Target, a KaiB domain-containing protein from Agreia: MTETSTPRSAELTLLVAGESSATRSARATLDTLIGDGLAEASHVRVIDILQQPDYALRYRVYFTPSLIVETSTATTTIVGDLHELDEVRSLLAAA

Starting antibody Fv: VH: QVQLQESGPGLVKPSETLSLTCTVSGFSVNKHDLHWVRQAPGKGLEWLGVIFNDGITKYNTPFTSRLTISVDTSKNQFSLKLSSVTAADTAVYYCAREIALAFDHWGQGTLVTVSS VL: EIVLTQSPDFQSVTPKEKVTITCRASQSVYEELHWYQQKPDQSPKLLIKHATTLLSGIPSRFSGSGSGTDFTLTINSLEAEDAATYYCQQGYSFPFTFGQGTKLEIK

Predicted starting complex, target first:
């Protein structure tokens, strides 16, 4: 077990509204987190609210892209393109 | 360890208010969305409502006028009050935690009987 | 409100056989369909979330499939301990709803 390991139980849900540069940036960040072992692919979902609009109501999200991070201790929402990778890494490492 | 536990009176008279408390440990009540679900004897599961991590509530339509869900962060508890009960409200009541739109942990359930 | 209809309501099954339980939604719930096991006098236990994702600690003989309106829970090589009632639940749209349940007995 290394200091970079995180619990595999964190659930990551990225809400997007179609294609955009911000959405591509957020997806690339998720791919990096999976590659670094901070997130598990089977617990990462990307949902387009233009296709599935009730998700926006269920998660009560007003801006996209938004990443919803759910751990055994807390739910946190990060709004934006997720280009500040250190913020996301810190949240997952603290989990 | 995540745990939820229901408590409250097991017997309530018709027309009175059913009042239950769910005590949680392993997480704080204001960090997840928390639900009440009930099951009448021999019957299926019925969703009653949710309190979101910011204190906003949403109730299943038949219960909108009778149901109140509230939270007490200092005791790490959330509560259910169901007013004007009848025999149709006799059920096992569960509190449950939501993760990713599913209920990952449930209390053990408490039977409430509505009878004279 | 989204109605979930399970089939069958009841099934008596020999150990080691494969069991299939279906859940049909009255409108699409996409992948937001979850499966629970409830043994007598116990609370429900989450087995599978988002149609196909098996929860940690659940035996690999359990699997889920489907999306949209048609979903299946499969138990390969049934064990005696799997005697229980199984429920599907949709989490896509309020109000959250459950199927009516499928009771499995072991013969």

The site spanned a helical stretch of the target (D54, Y55, R58, Y59), strands (E11, R45, E70, T71, A74, T75) and nearby loops. Numbering is sequential along each chain. All structures and binding outcomes here came from computation, and none from experiment. Each trial edited the best design so far, called the parent.

## Trial 1: light-chain 30

Light-chain Y30→H left the predicted hold on the target about as it was, and the parent stayed. Histidine at this CDR-L1 position lost the hydrogen bond to the backbone of target Q51 but still lay against Q52, suggesting that the bond was dispensable.

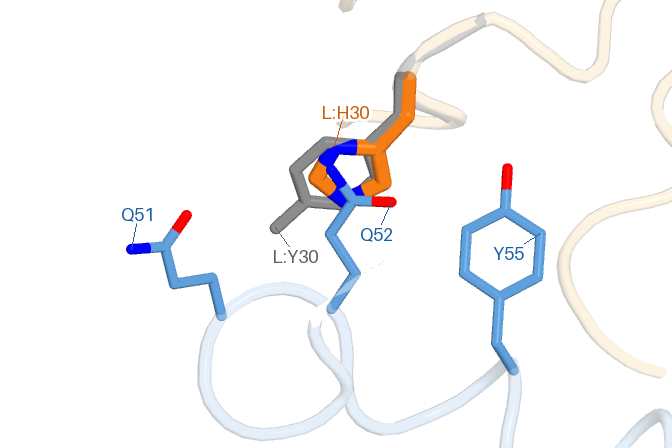
Light-chain Y30→H, with the old side chain gray, the new one orange, and target Q51, Q52 and Y55 blue. Each close-up shows one of several predicted models, with close polar atoms joined by dashes; the description keeps to bonds found in a majority of the models.

## Trial 2: heavy-chain 97, light-chain 53

Given heavy-chain R97→L / light-chain T53→R, the variant was expected to surpass the parent in binding, and it became the new parent. In CDR-L2, threonine had only grazed target S42 and H43, whereas the longer, positive arginine formed a salt bridge with E11 and rested on H43. Heavy-chain L97 gave up a hydrogen bond to the backbone of target S72. This trial alone could not apportion the credit.

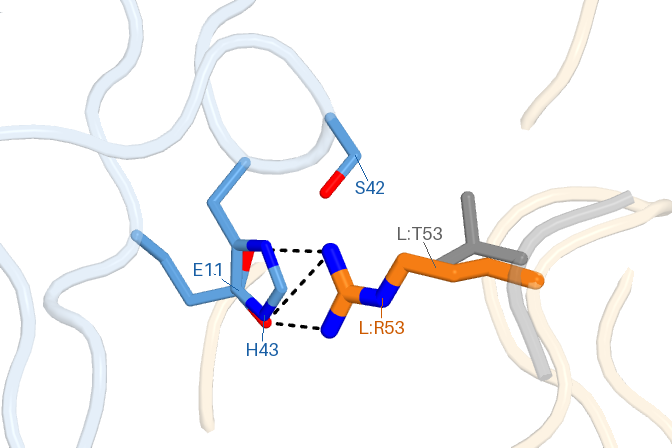
Light-chain T53→R with target E11, S42 and H43.

## Trial 3: light-chain 30 and 50

Light-chain Y30→Q / H50→D was predicted to impair binding and was dropped. Glutamine hydrogen-bonded to target Q52 instead of the Q51 backbone. Aspartate gained a salt bridge with target R45 but sat near the negative E11, where repulsion may have outweighed that gain.

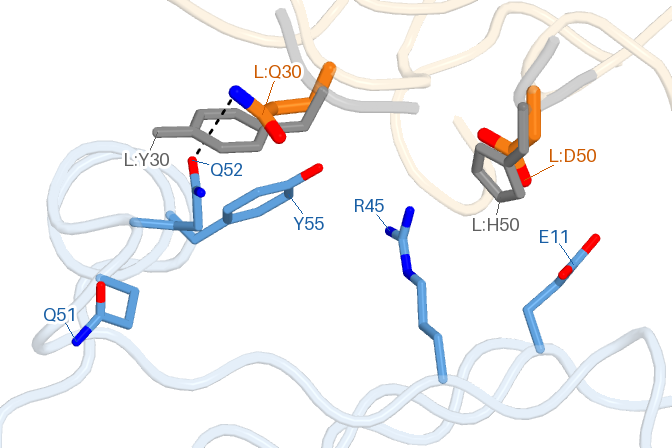
Light-chain Y30→Q / H50→D with target E11, R45, Q51 and Q52.

## Trial 4: light-chain 53

The light-chain R53→T variant was modelled to perform worse than the parent, so arginine stayed. The reversion removed the salt bridge to target E11 and the contact with H43. It isolated the arginine's contribution, which probably came from its charge and reach.

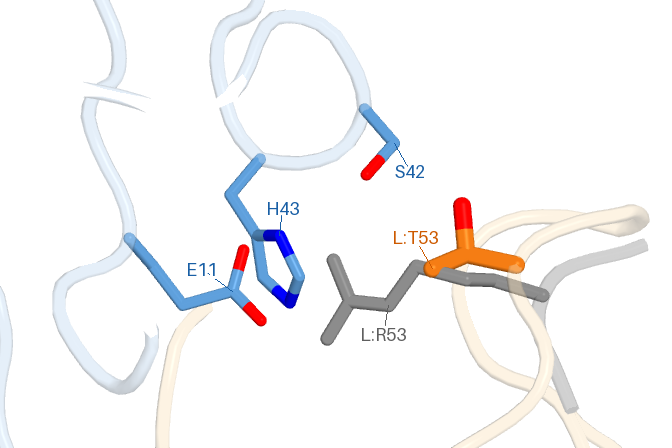
Light-chain R53→T with target E11, S42 and H43.

## Trial 5: light-chain 53 and 93

Light-chain R53→I / S93→N left the predicted hold far looser and was discarded. Isoleucine could not pair with target E11, and asparagine lost serine's hydrogen bond to target D54. Heavy-chain L101 also lost contact with target Y55, so the damage may have had several sources.

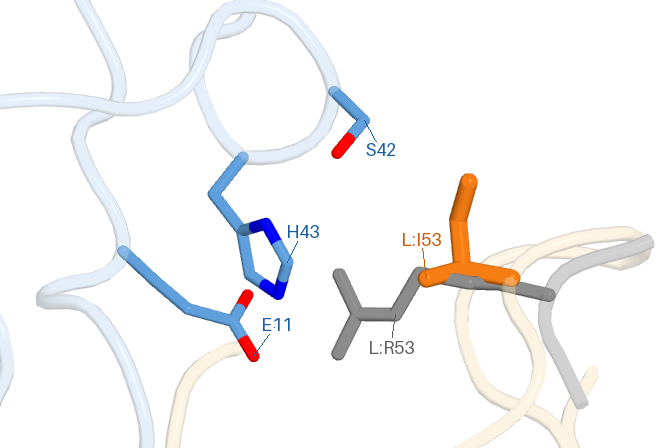
Light-chain R53→I with target E11, S42 and H43.

## Trial 6: heavy-chain 100

Given heavy-chain A100→S, the variant was expected to roughly equal the parent in binding, and it was not adopted. This CDR-H3 residue kept its backbone bond to target E70 and traded packing against E11 for hydrogen bonds to R45 and Y59. Light-chain S93 lost its bond to target D54, and the changes may have cancelled.

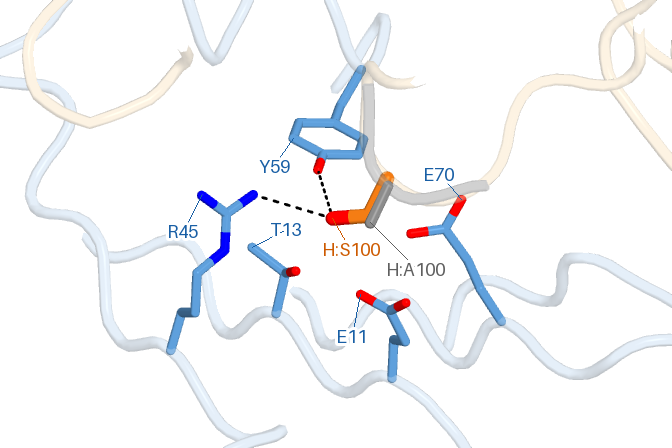
Heavy-chain A100→S with target E11, R45, Y59 and E70.

## Trial 7: heavy-chain 101

Heavy-chain L101→Y was predicted to impair binding severely and was rejected. Leucine had nestled against target Y55, R58 and Y59. The tyrosine variant could not be placed reliably, so crowding by the larger ring remained only a plausible explanation.

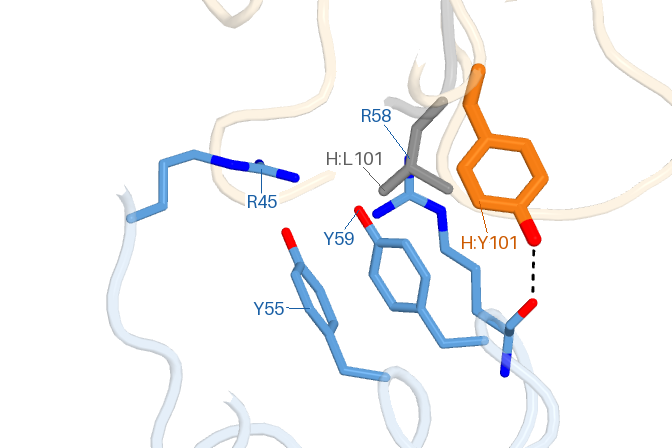
Heavy-chain L101→Y with target Y55, R58 and Y59.

## Trial 8: heavy-chain 100, light-chain 92

The heavy-chain A100→S / light-chain Y92→T variant was modelled to perform better than the parent, and both edits were carried forward. Serine hydrogen-bonded to target E11 and R45. The smaller threonine still touched target D54 but gave up Y55 and a bond to the D54 backbone, which light-chain Y30 now made instead. Since serine alone had been neutral, the gain apparently needed threonine, by itself or in combination.

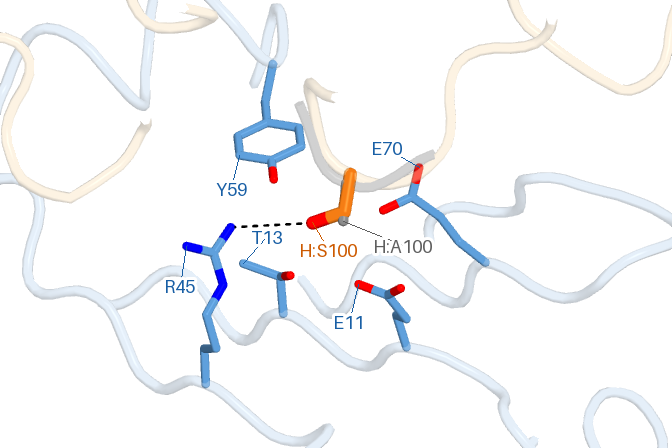
Heavy-chain A100→S with target E11, R45, Y59 and E70.

## Trial 9: heavy-chain 101

Heavy-chain L101→F left the predicted hold far looser, so leucine stayed. Phenylalanine still met target Y55, R58 and Y59, but heavy-chain H32 and N53 lost hydrogen bonds to target T75. With tyrosine also disfavored, the spot seemed ill suited to an aromatic ring.

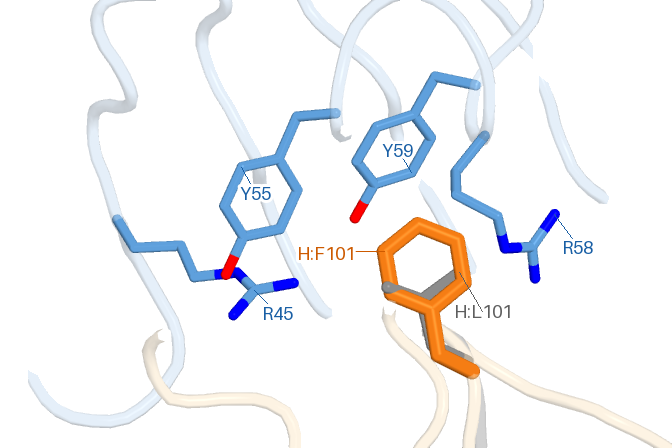
Heavy-chain L101→F with target Y55, R58 and Y59.

## Trial 10: light-chain 30

Given light-chain Y30→S, the variant was expected to fall far short of the parent in binding and was dropped. By now tyrosine lay across target Q52, D54 and Y55, bonding to the backbone and side chain of D54. Serine touched Q52 and bonded to Y55 but lost D54. Tyrosine's expanded role may explain the contrast with the earlier, tolerated histidine.

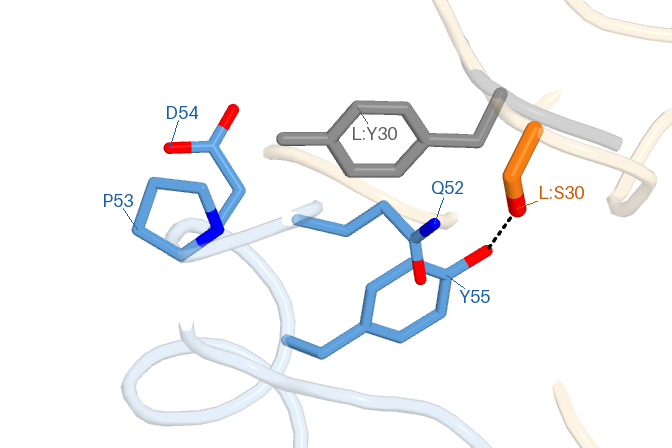
Light-chain Y30→S with target Q52, D54 and Y55.

## Trial 11: heavy-chain 27

Heavy-chain F27→Y was predicted to impair binding and was not kept. Phenylalanine had rested on target T73, while tyrosine only brushed S72 and T73. Heavy-chain H32 and N53 lost bonds to target T75, perhaps because accommodating the hydroxyl shifted the loops.

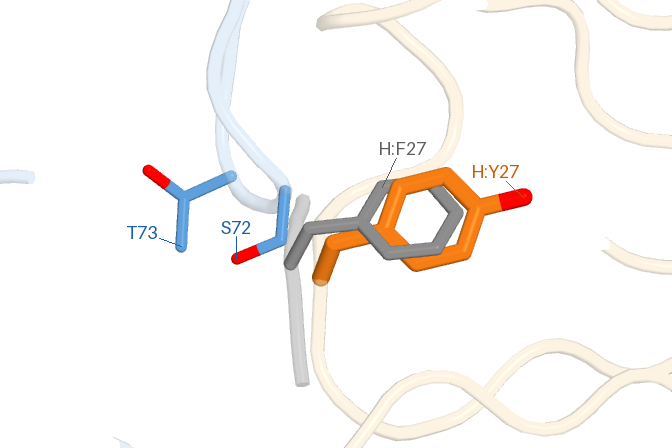
Heavy-chain F27→Y with target S72 and T73.

## Trial 12: light-chain 30 and 53

The light-chain Y30→V / R53→K variant was modelled to perform far worse than the parent and was discarded. Valine kept contact with target Q52 and Y55 but lost the bonds to D54. Lysine, although positive, did not reproduce arginine's salt bridge with target E11. Either loss could have dominated.

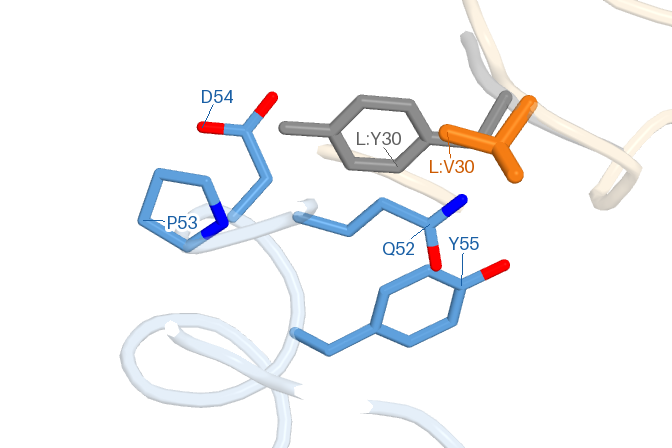
Light-chain Y30→V with target Q52, D54 and Y55.

## Trial 13: heavy-chain 32

Heavy-chain H32→T left the predicted hold far looser, and histidine stayed. From CDR-H1 it had hydrogen-bonded to target T75 and the backbone of T71, S72 and A74. Threonine still touched T73 and A74 but made none of those bonds, probably for lack of reach.

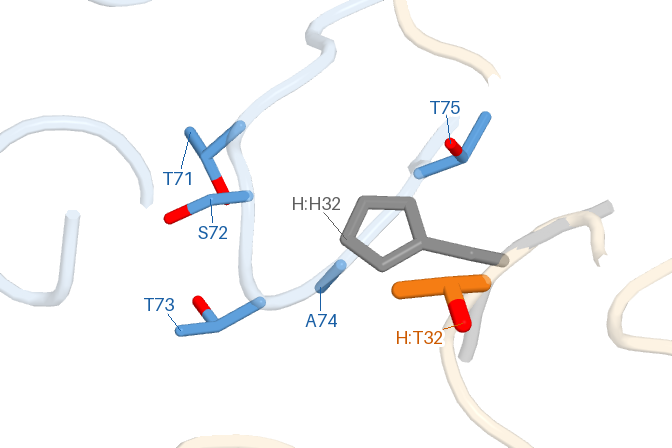
Heavy-chain H32→T with target T71 through T75.

## Trial 14: heavy-chain 52

Given heavy-chain F52→Y, the variant was expected to surpass the parent in binding, and it became the new parent. Both rings lay against target R60, so the local contacts did not explain the gain. Elsewhere, heavy-chain I99 gained contact with target E70 and heavy-chain S100 bonded to target Y59, while heavy-chain E98 lost its salt bridge with target R58.

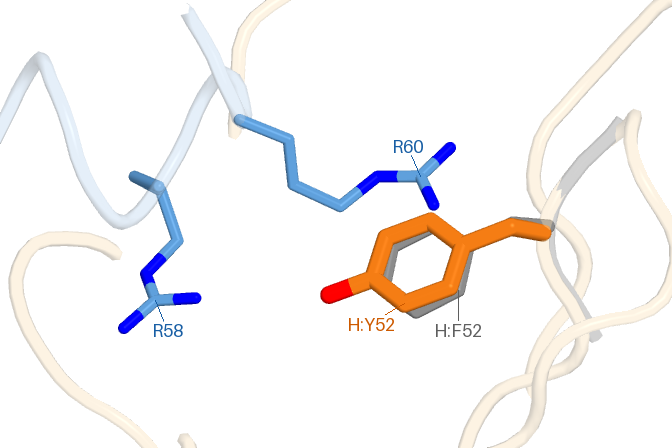
Heavy-chain F52→Y with target R58 and R60.

## Trial 15: heavy-chain 54, light-chain 53

Heavy-chain D54→Y / light-chain R53→L was predicted to impair binding severely and was rejected. Tyrosine lay against target R60 and leucine against target H43, but the salt bridges to R60 and E11 were gone. Packing apparently could not replace charge pairing, though the edits' shares were unknown.

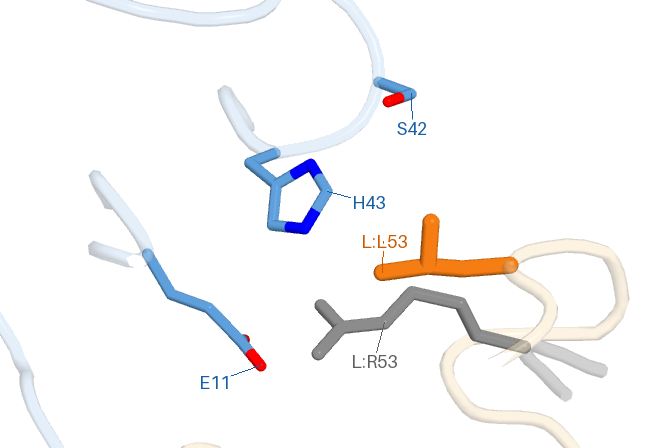
Light-chain R53→L with target E11, S42 and H43.

## Trial 16: heavy-chain 100, light-chain 50

The heavy-chain S100→N / light-chain H50→D variant was modelled to perform far worse than the parent and was dropped. Asparagine added a hydrogen bond to target E11, and aspartate formed a salt bridge with target R45. However, heavy-chain I99 lost contact with target E70, and light-chain Y30 lost its packing and backbone bond at target D54. The new polar contacts may have come at the expense of the surrounding fit.

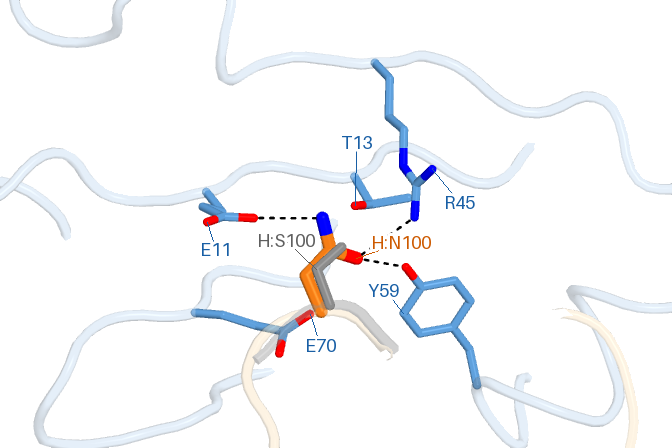
Heavy-chain S100→N with target E11, R45, Y59 and E70.

## The resulting design

The best design came from trial 14 and was predicted to bind far better than the start, with a confidently modelled interface. It carried heavy-chain F52→Y / R97→L / A100→S and light-chain T53→R / Y92→T.

Final sequences: VH: QVQLQESGPGLVKPSETLSLTCTVSGFSVNKHDLHWVRQAPGKGLEWLGVIYNDGITKYNTPFTSRLTISVDTSKNQFSLKLSSVTAADTAVYYCALEISLAFDHWGQGTLVTVSS VL: EIVLTQSPDFQSVTPKEKVTITCRASQSVYEELHWYQQKPDQSPKLLIKHATRLLSGIPSRFSGSGSGTDFTLTINSLEAEDAATYYCQQGTSFPFTFGQGTKLEIK

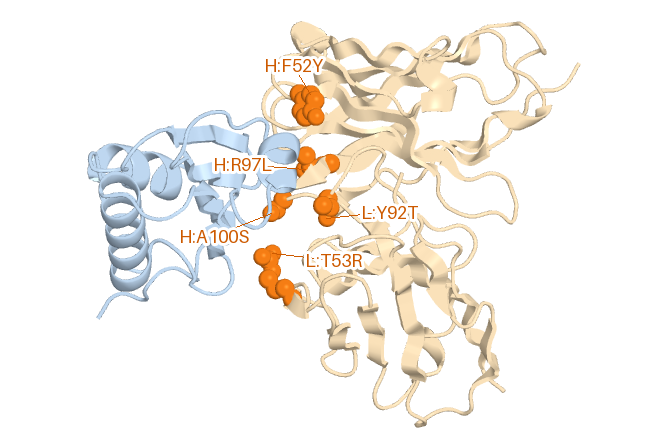
The final complex, with the target pale blue, the binder pale orange and side chains that differ from the start as orange spheres.

## What the predictions favored

Single edits gave the clearest guidance. The predictions favored arginine at light-chain 53 to pair with target E11, and tyrosine at light-chain 30 to cover target Q52, D54 and Y55. They preferred leucine at heavy-chain 101 against the target helix, and histidine at heavy-chain 32 to bond along target T71–T75. An aromatic hydroxyl was favored at heavy-chain 52, beside target R60, but phenylalanine did better at heavy-chain 27.

Paired edits gave less direct support to serine at heavy-chain 100 with threonine at light-chain 92, and to aspartate at heavy-chain 54 opposite target R60.

The predictions argued against aromatic rings at heavy-chain 101 and small side chains at heavy-chain 32 or light-chain 30. Every variant that replaced light-chain R53 fared worse, even one with lysine. So did both carrying aspartate at light-chain 50, although that edit was never tested alone. An added salt bridge or hydrogen bond did not guarantee better predicted binding when established contacts were lost.